Mutations in a minibinder against a Xylariales YCII-related protein

The target was a YCII-related domain-containing protein from Xylariales.

Target sequence: MAFRFRTVRRVLQPVSARAQPDTIRFTRNLAAKTQMASITTPPPGKFEWLVVVPDKPGTQQKRLEVRPLHFEGLKPLIESQQLKTGGAVLNDKPDSDDPSKFDWYGSTLVLVAESKEEVKALLQNDIYTKSGVWDVDNALILAAKYAFRYP

Starting binder sequence: QSYPFLRGFSIPELEQMLAGLKRALAEAEAALRENPNDGKSQAYSGSLRRAIIKAMKHLEAEIARKKAAQ

Structure prediction before any mutation:
Amino acid sequence: MAFRFRTVRRVLQPVSARAQPDTIRFTRNLAAKTQMASITTPPPGKFEWLVVVPDKPGTQQKRLEVRPLHFEGLKPLIESQQLKTGGAVLNDKPDSDDPSKFDWYGSTLVLVAESKEEVKALLQNDIYTKSGVWDVDNALILAAKYAFRYP
Amino acid sequence: QSYPFLRGFSIPELEQMLAGLKRALAEAEAALRENPNDGKSQAYSGSLRRAIIKAMKHLEAEIARKKAAQ
């Protein structure tokens, strides 16, 4: 209910990252449309990090058994807006919506953090790592600037 | 059959995990009741419910095992 009032706070934020565009009228219209399409700006000192973390071999059954605990551990990160998206990474398109029939490669996440080291610590604290599912040493962890984010 | 990775958690940590799963179970059961004609929702929430129940049994067994060893 309280988040239905979106109008005032968004127009007051100064944006310095694109401080000197040459086409002010076009740039202003594009920025306003981009802002209405929910392009997120991380808090000061933080950035969005793309993660692709492989599963260790032979861990699909363990992943499925531990998955409810994994979801519970993610809830605080979702509520704090530190976890922006996440899901399955599969070796190919599945023939079924049943997770037990997926050919799992691992997981993907987008995390808001100050550094790669902080991201790795979040991955190390996840139950998938503690239970032996995630191979964090071989995870892809890259700083990302997303241009588009559609529903 | 046991989840060996649970042995590294304390009784308070295991009890906190169990409390979280009890809430998740209620949420999955509510989703099943509220979406009876949505086949994808039924399959997703039903599979999740079964996995939650299994994980809760393993947590309860490990808590009991640790308390018996005190």

All structures and outcomes here come from computational prediction and scoring of the interface, and none was confirmed by experiment.

The first design carried G8P/E27D. Binder G8 in helix 1 had no lasting contact with the target, while E27 in helix 2 formed a salt bridge with target K75. The pair was predicted to be neutral, so the start remained the current lead. The pose shifted and neither new residue held a contact, suggesting that this bridge was dispensable.

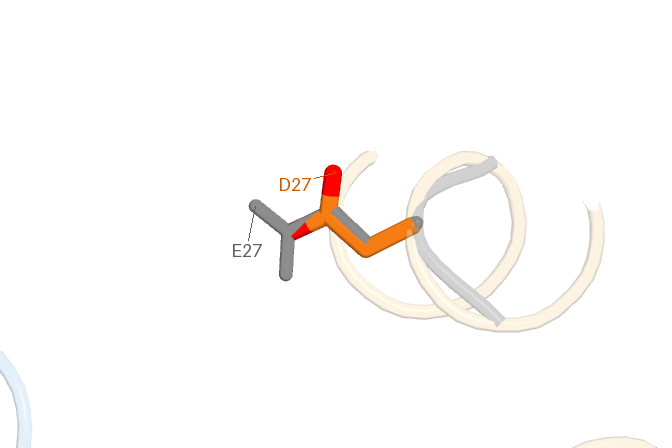
E27D, with the old side chain gray and the new one orange; target residues, blue in other close-ups, are too distant to be drawn. The close-ups each come from a single predicted structure, whose polar contacts are dashed; only those that persist from model to model count as bonds in the text.

F5L/A24N changed a helix 1 phenylalanine that lay against target V66, I127 and S131, and a helix 2 alanine that grazed target E72. Predicted affinity fell sharply. The binder could not be placed reliably, so contacts offered no explanation, though losing the ring or crowding position 24 could have contributed.

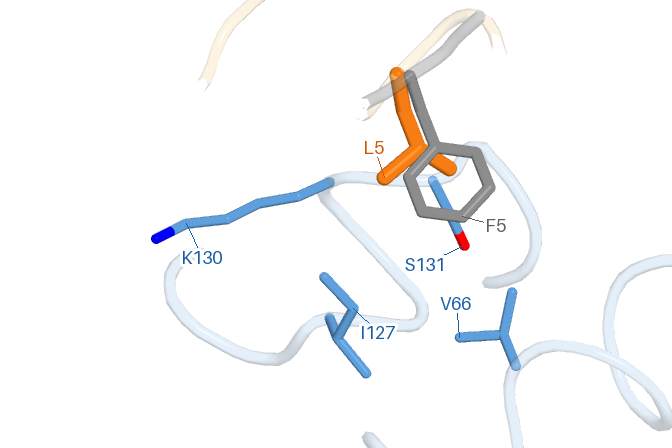
F5L overlaid on the earlier pose, with target V66, I127, K130 and S131.

Next came F9Q/A51M. The binder's loop residue F9 touched target I127, and A51 in helix 3 sat against target P68. This design scored far below the current lead. Q9 made no stable contact, M51 reached target L64, and binder K54 lost its salt bridge to target E65. Glutamine probably covered I127 poorly, and methionine may have displaced helix 3.

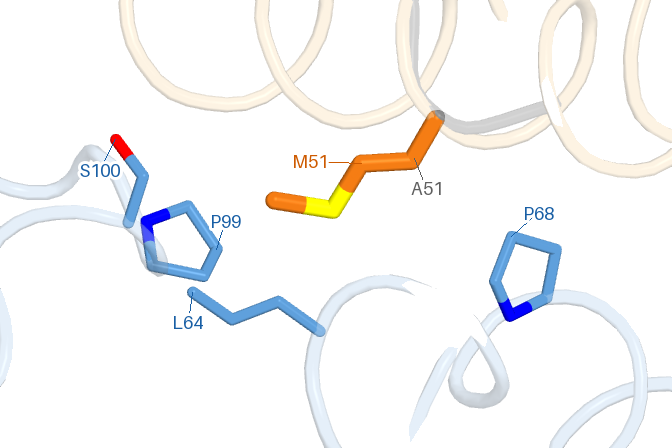
A51M with target L64, P68, P99 and S100.

F5L/L59Y again replaced the ring lying on target V66, I127 and S131, along with a helix 3 leucine at the edge of target L69. It was markedly inferior by the score. No dependable binding geometry emerged, and the cost could not be divided between the two mutations.

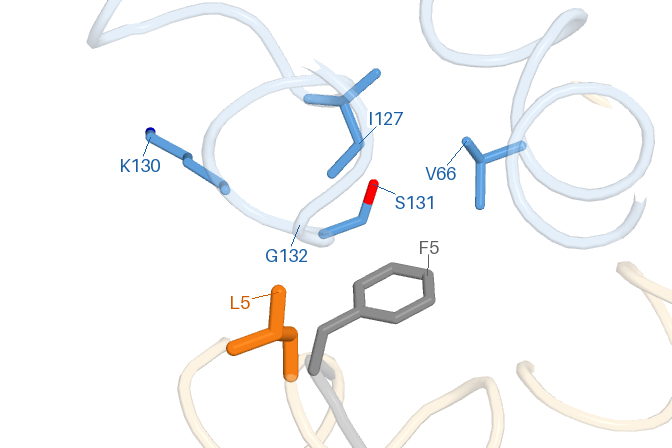
F5L beside target V66, I127, K130, S131 and G132.

In A24S/K40G, the alanine had been brushing target E72 and the helix 3 lysine resting on target D97. Predicted affinity was essentially unchanged, and neither mutation was kept. S24 hydrogen-bonded to E72 and binder Y44 met target P99, while G40 hardly reached D97. The gains and the loss may have cancelled.

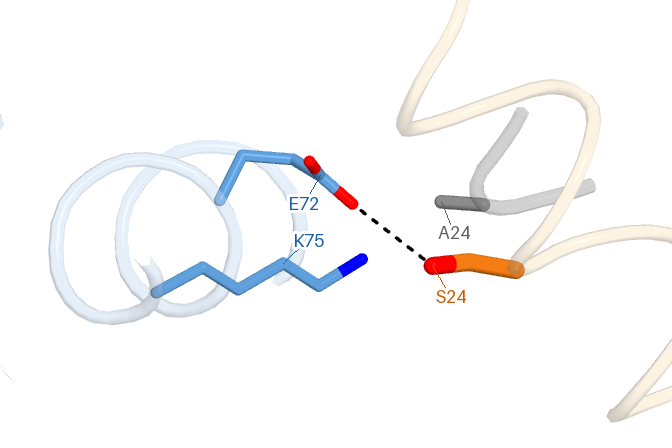
A24S with target E72 and K75.

S41V/L48F altered two helix 3 residues: S41, which had no regular partner on the target, and L48, which touched target F71. The design was superior by the score and became the current lead. V41 stayed out of the interface, while F48 spanned target P68 and F71. The broader ring may have buried more nonpolar surface, although an indirect effect of valine could not be excluded.

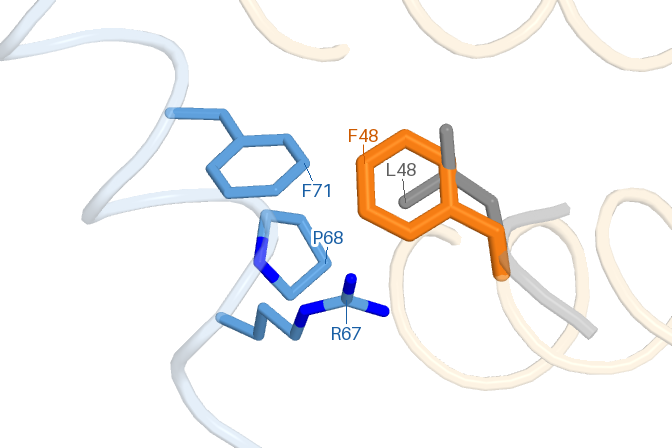
L48F with target R67, P68 and F71.

On that background, Y44E/A55M replaced a tyrosine leaning on target P99 and an alanine just within reach of target E65 and L69, both in helix 3. Predicted affinity rose, and both mutations were carried forward. M55 settled against target V66 and L69, whereas E44 only skimmed target D97. Binder Y3 gained a hydrogen bond to target E65 and F48 reached target R67, though K40 lost a salt bridge to D97. Methionine plausibly filled a hydrophobic space that alanine had left open, but it was not tested alone.

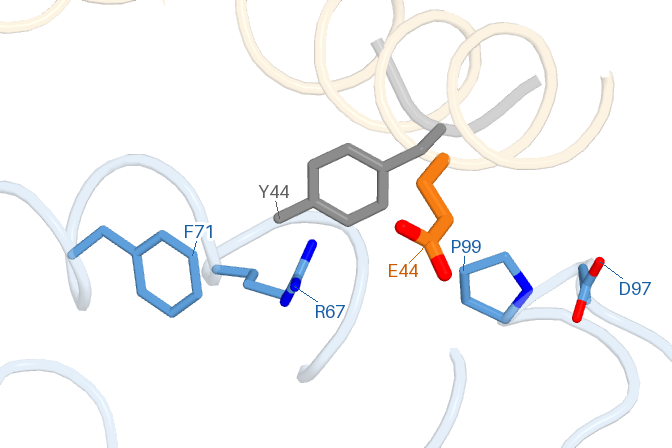
Y44E with target R67, F71, D97 and P99.

E27V/M55F exchanged that methionine on target V66 and L69, together with a glutamate now in marginal contact with target K75. The combination was predicted to be strongly deleterious. V27 lacked a partner, and F55 kept both of methionine's. Binder R23 and A24 gained contacts with target E72, but F5 came away from target I127. The rigid ring at 55 may have disturbed the neighboring packing.

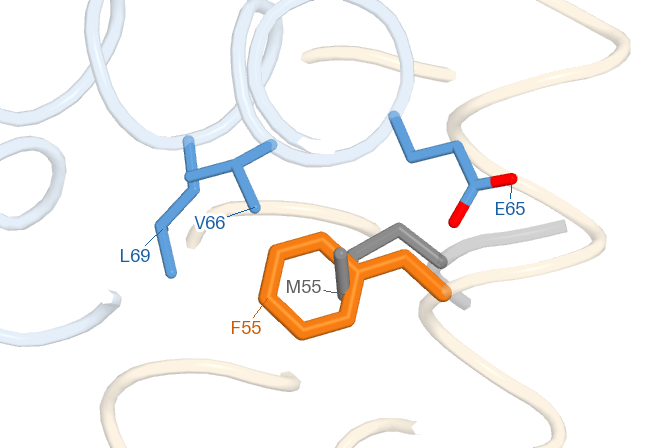
M55F with target E65, V66 and L69.

A24H/L59K involved two binder residues that only lightly touched the target, at E72 and L69 respectively. It scored far below the current lead. The binder's placement became uncertain, so one can only suspect that histidine was too bulky or that lysine was ill suited beside the target leucine.

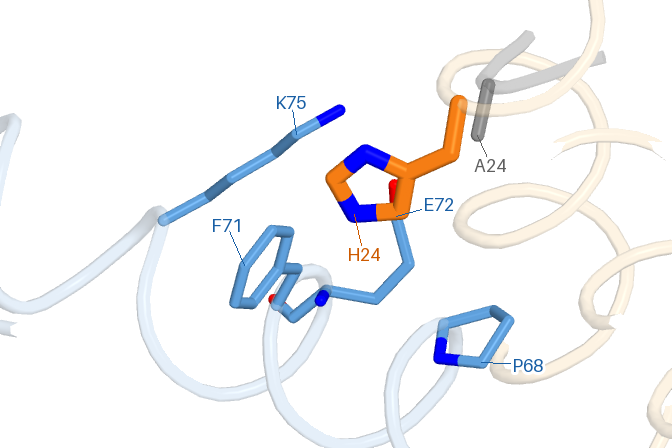
A24H overlaid on the earlier pose, with target P68, F71, E72 and K75.

F5Y/A51M added a hydroxyl to the ring on target V66, I127 and S131, and lengthened the side chain facing target P68. These mutations were expected to hurt. Both residues kept their partners and binder E27 regained its bridge to target K75, but M55 lost target V66. As with the earlier A51M design, extra bulk may have nudged helix 3, although the hydroxyl could also have mattered.

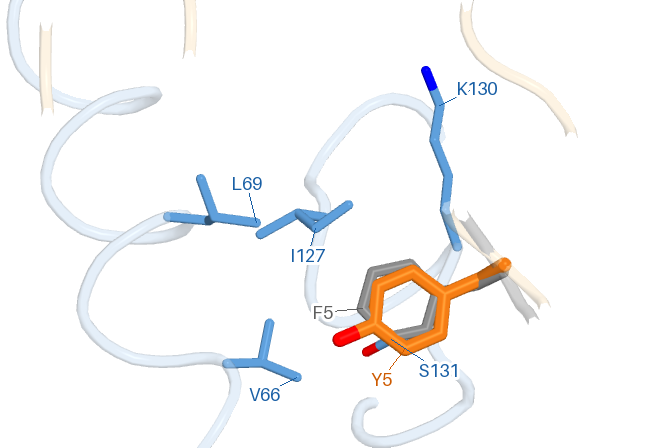
F5Y with target V66, L69, I127, K130 and S131.

M17V/I52K changed M17 in helix 2, which contacted target L69, and I52 in helix 3, which contacted target P68. Predicted affinity dropped steeply, and the complex could not be modelled with confidence. Shortening one side chain and charging the other probably made a poor match for this nonpolar patch.

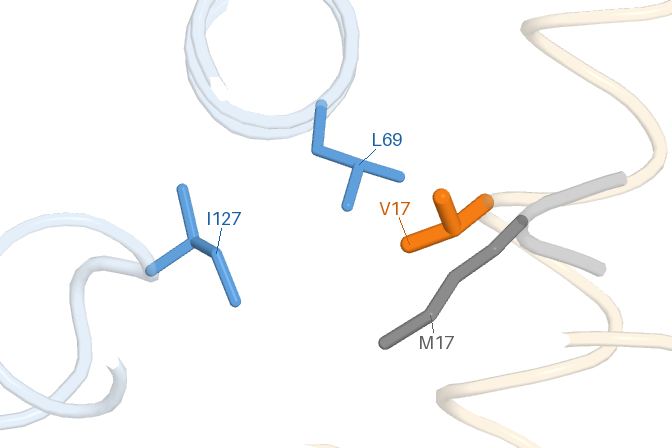
M17V with target L69 and I127.

F5L/A51G trimmed both the residue on target V66, I127 and S131 and the one on target P68. The result was inferior by the score. L5 retained all three partners, but G51 scarcely met P68 and the pose moved. Binder F48, K54 and M55 lost their interactions with target R67, E65 and V66, respectively. These helix 3 losses suggested that the alanine methyl had helped seat the helix, though leucine may have shared the cost.

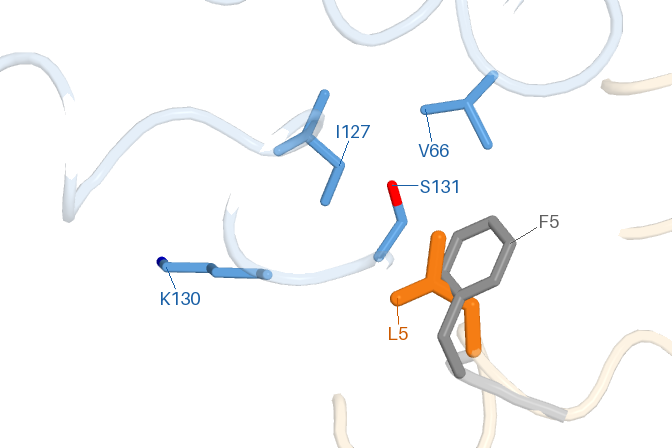
F5L in the new pose, with target V66, I127, K130 and S131.

F48L/I52T restored leucine where phenylalanine had covered target R67, P68 and F71, and put threonine in place of the isoleucine on P68. This was predicted to be beneficial, and the design became the current lead. L48 held R67 and F71, and T52 still touched P68. Salt bridges formed from binder E44 to target R67 and from binder E27 to target K75, although E27 also approached the like-charged target E72. Because leucine had been in the lower-scoring design of the earlier comparison, its value probably depended on context. Two smaller side chains together may have let the helix settle closer.

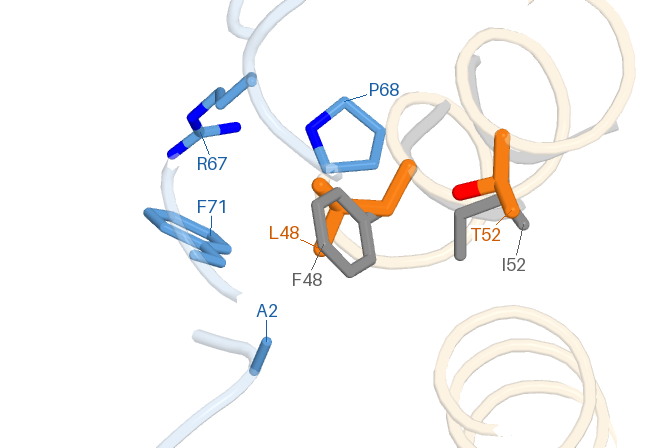
F48L/I52T with target A2, R67, P68 and F71.

L21D/S47V replaced a helix 2 leucine lying across target P68 and L69 and a helix 3 serine next to target P99. The pair was expected to hurt severely. It gave no trustworthy arrangement of the two chains, and a likely cause was the cost of burying a carboxylate against nonpolar side chains.

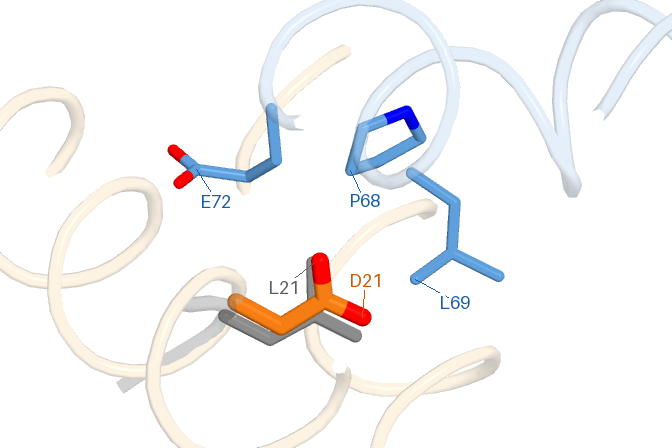
L21D overlaid on the earlier pose, with target P68, L69 and E72.

A24L/A51L enlarged two binder alanines, the first in contact with target E72 and the second with target E65 and P68. It scored far below the current lead, with no reliable pose to inspect. Both alanines sat close to the target helix, so there may have been no room for leucine at one site or both.

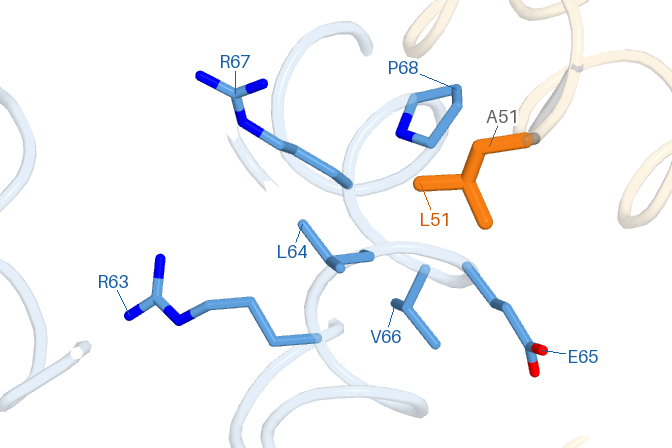
A51L overlaid on the earlier pose, with target residues R63 through P68.

L21M/S47F revisited the leucine on target P68 and L69 and the serine by target P99. Predicted affinity fell. Both new residues kept those partners, with M21 adding target E72 and F47 adding target L64, and binder F5 reached target L69. However, target E65 lost its hydrogen bond from binder Y3 and its contact with A51, and binder L48 left target R67. The larger side chains seemed to gain local contacts at the expense of the fit elsewhere.

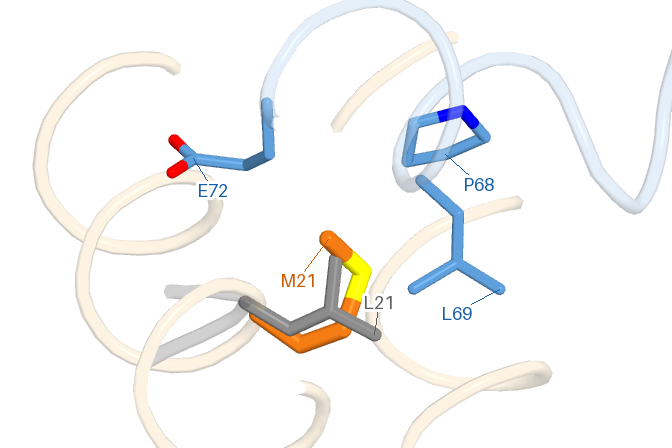
L21M with target P68, L69 and E72.

The best design overall was the one produced by F48L/I52T. It differed from the start by S41V/Y44E/I52T/A55M, scored far above it, and had a confidently predicted interface.

Final binder sequence: QSYPFLRGFSIPELEQMLAGLKRALAEAEAALRENPNDGKVQAESGSLRRATIKMMKHLEAEIARKKAAQ

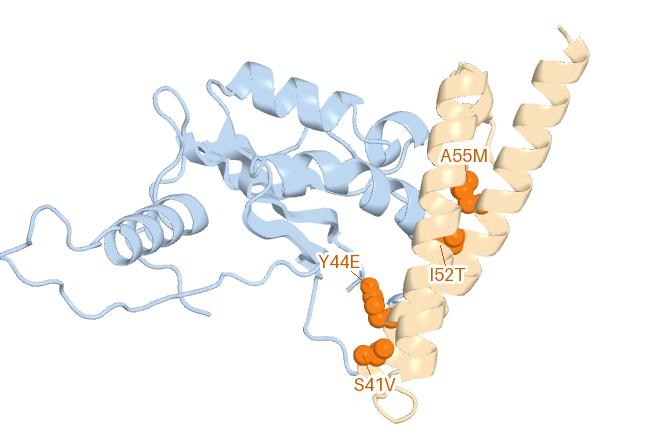
The final complex, with the target pale blue, the binder pale orange and the side chains that differ from the start as orange spheres.

Since mutations always came in pairs, the preferences of single positions remained inferences. The predictions favored a largely hydrophobic binder face, with F5 and F9 around target I127, M17 and L21 on target L69, M55 across target V66 and L69, and leucine or phenylalanine at 48 against target F71. Beside target P68, they favored alanine at 51 and, in combination with L48, threonine at 52. Around this core, binder Y3 and K54 made polar contacts with target E65, and E44 paired with target R67, while the bridge from E27 to target K75 appeared optional.

The predictions disfavored designs that replaced F5 or F9, put a charge at 21 or 52, or introduced a ring at 47 or 55. They also favored keeping the closely approaching positions small, with alanine or serine at 24, and alanine over glycine, leucine or methionine at 51.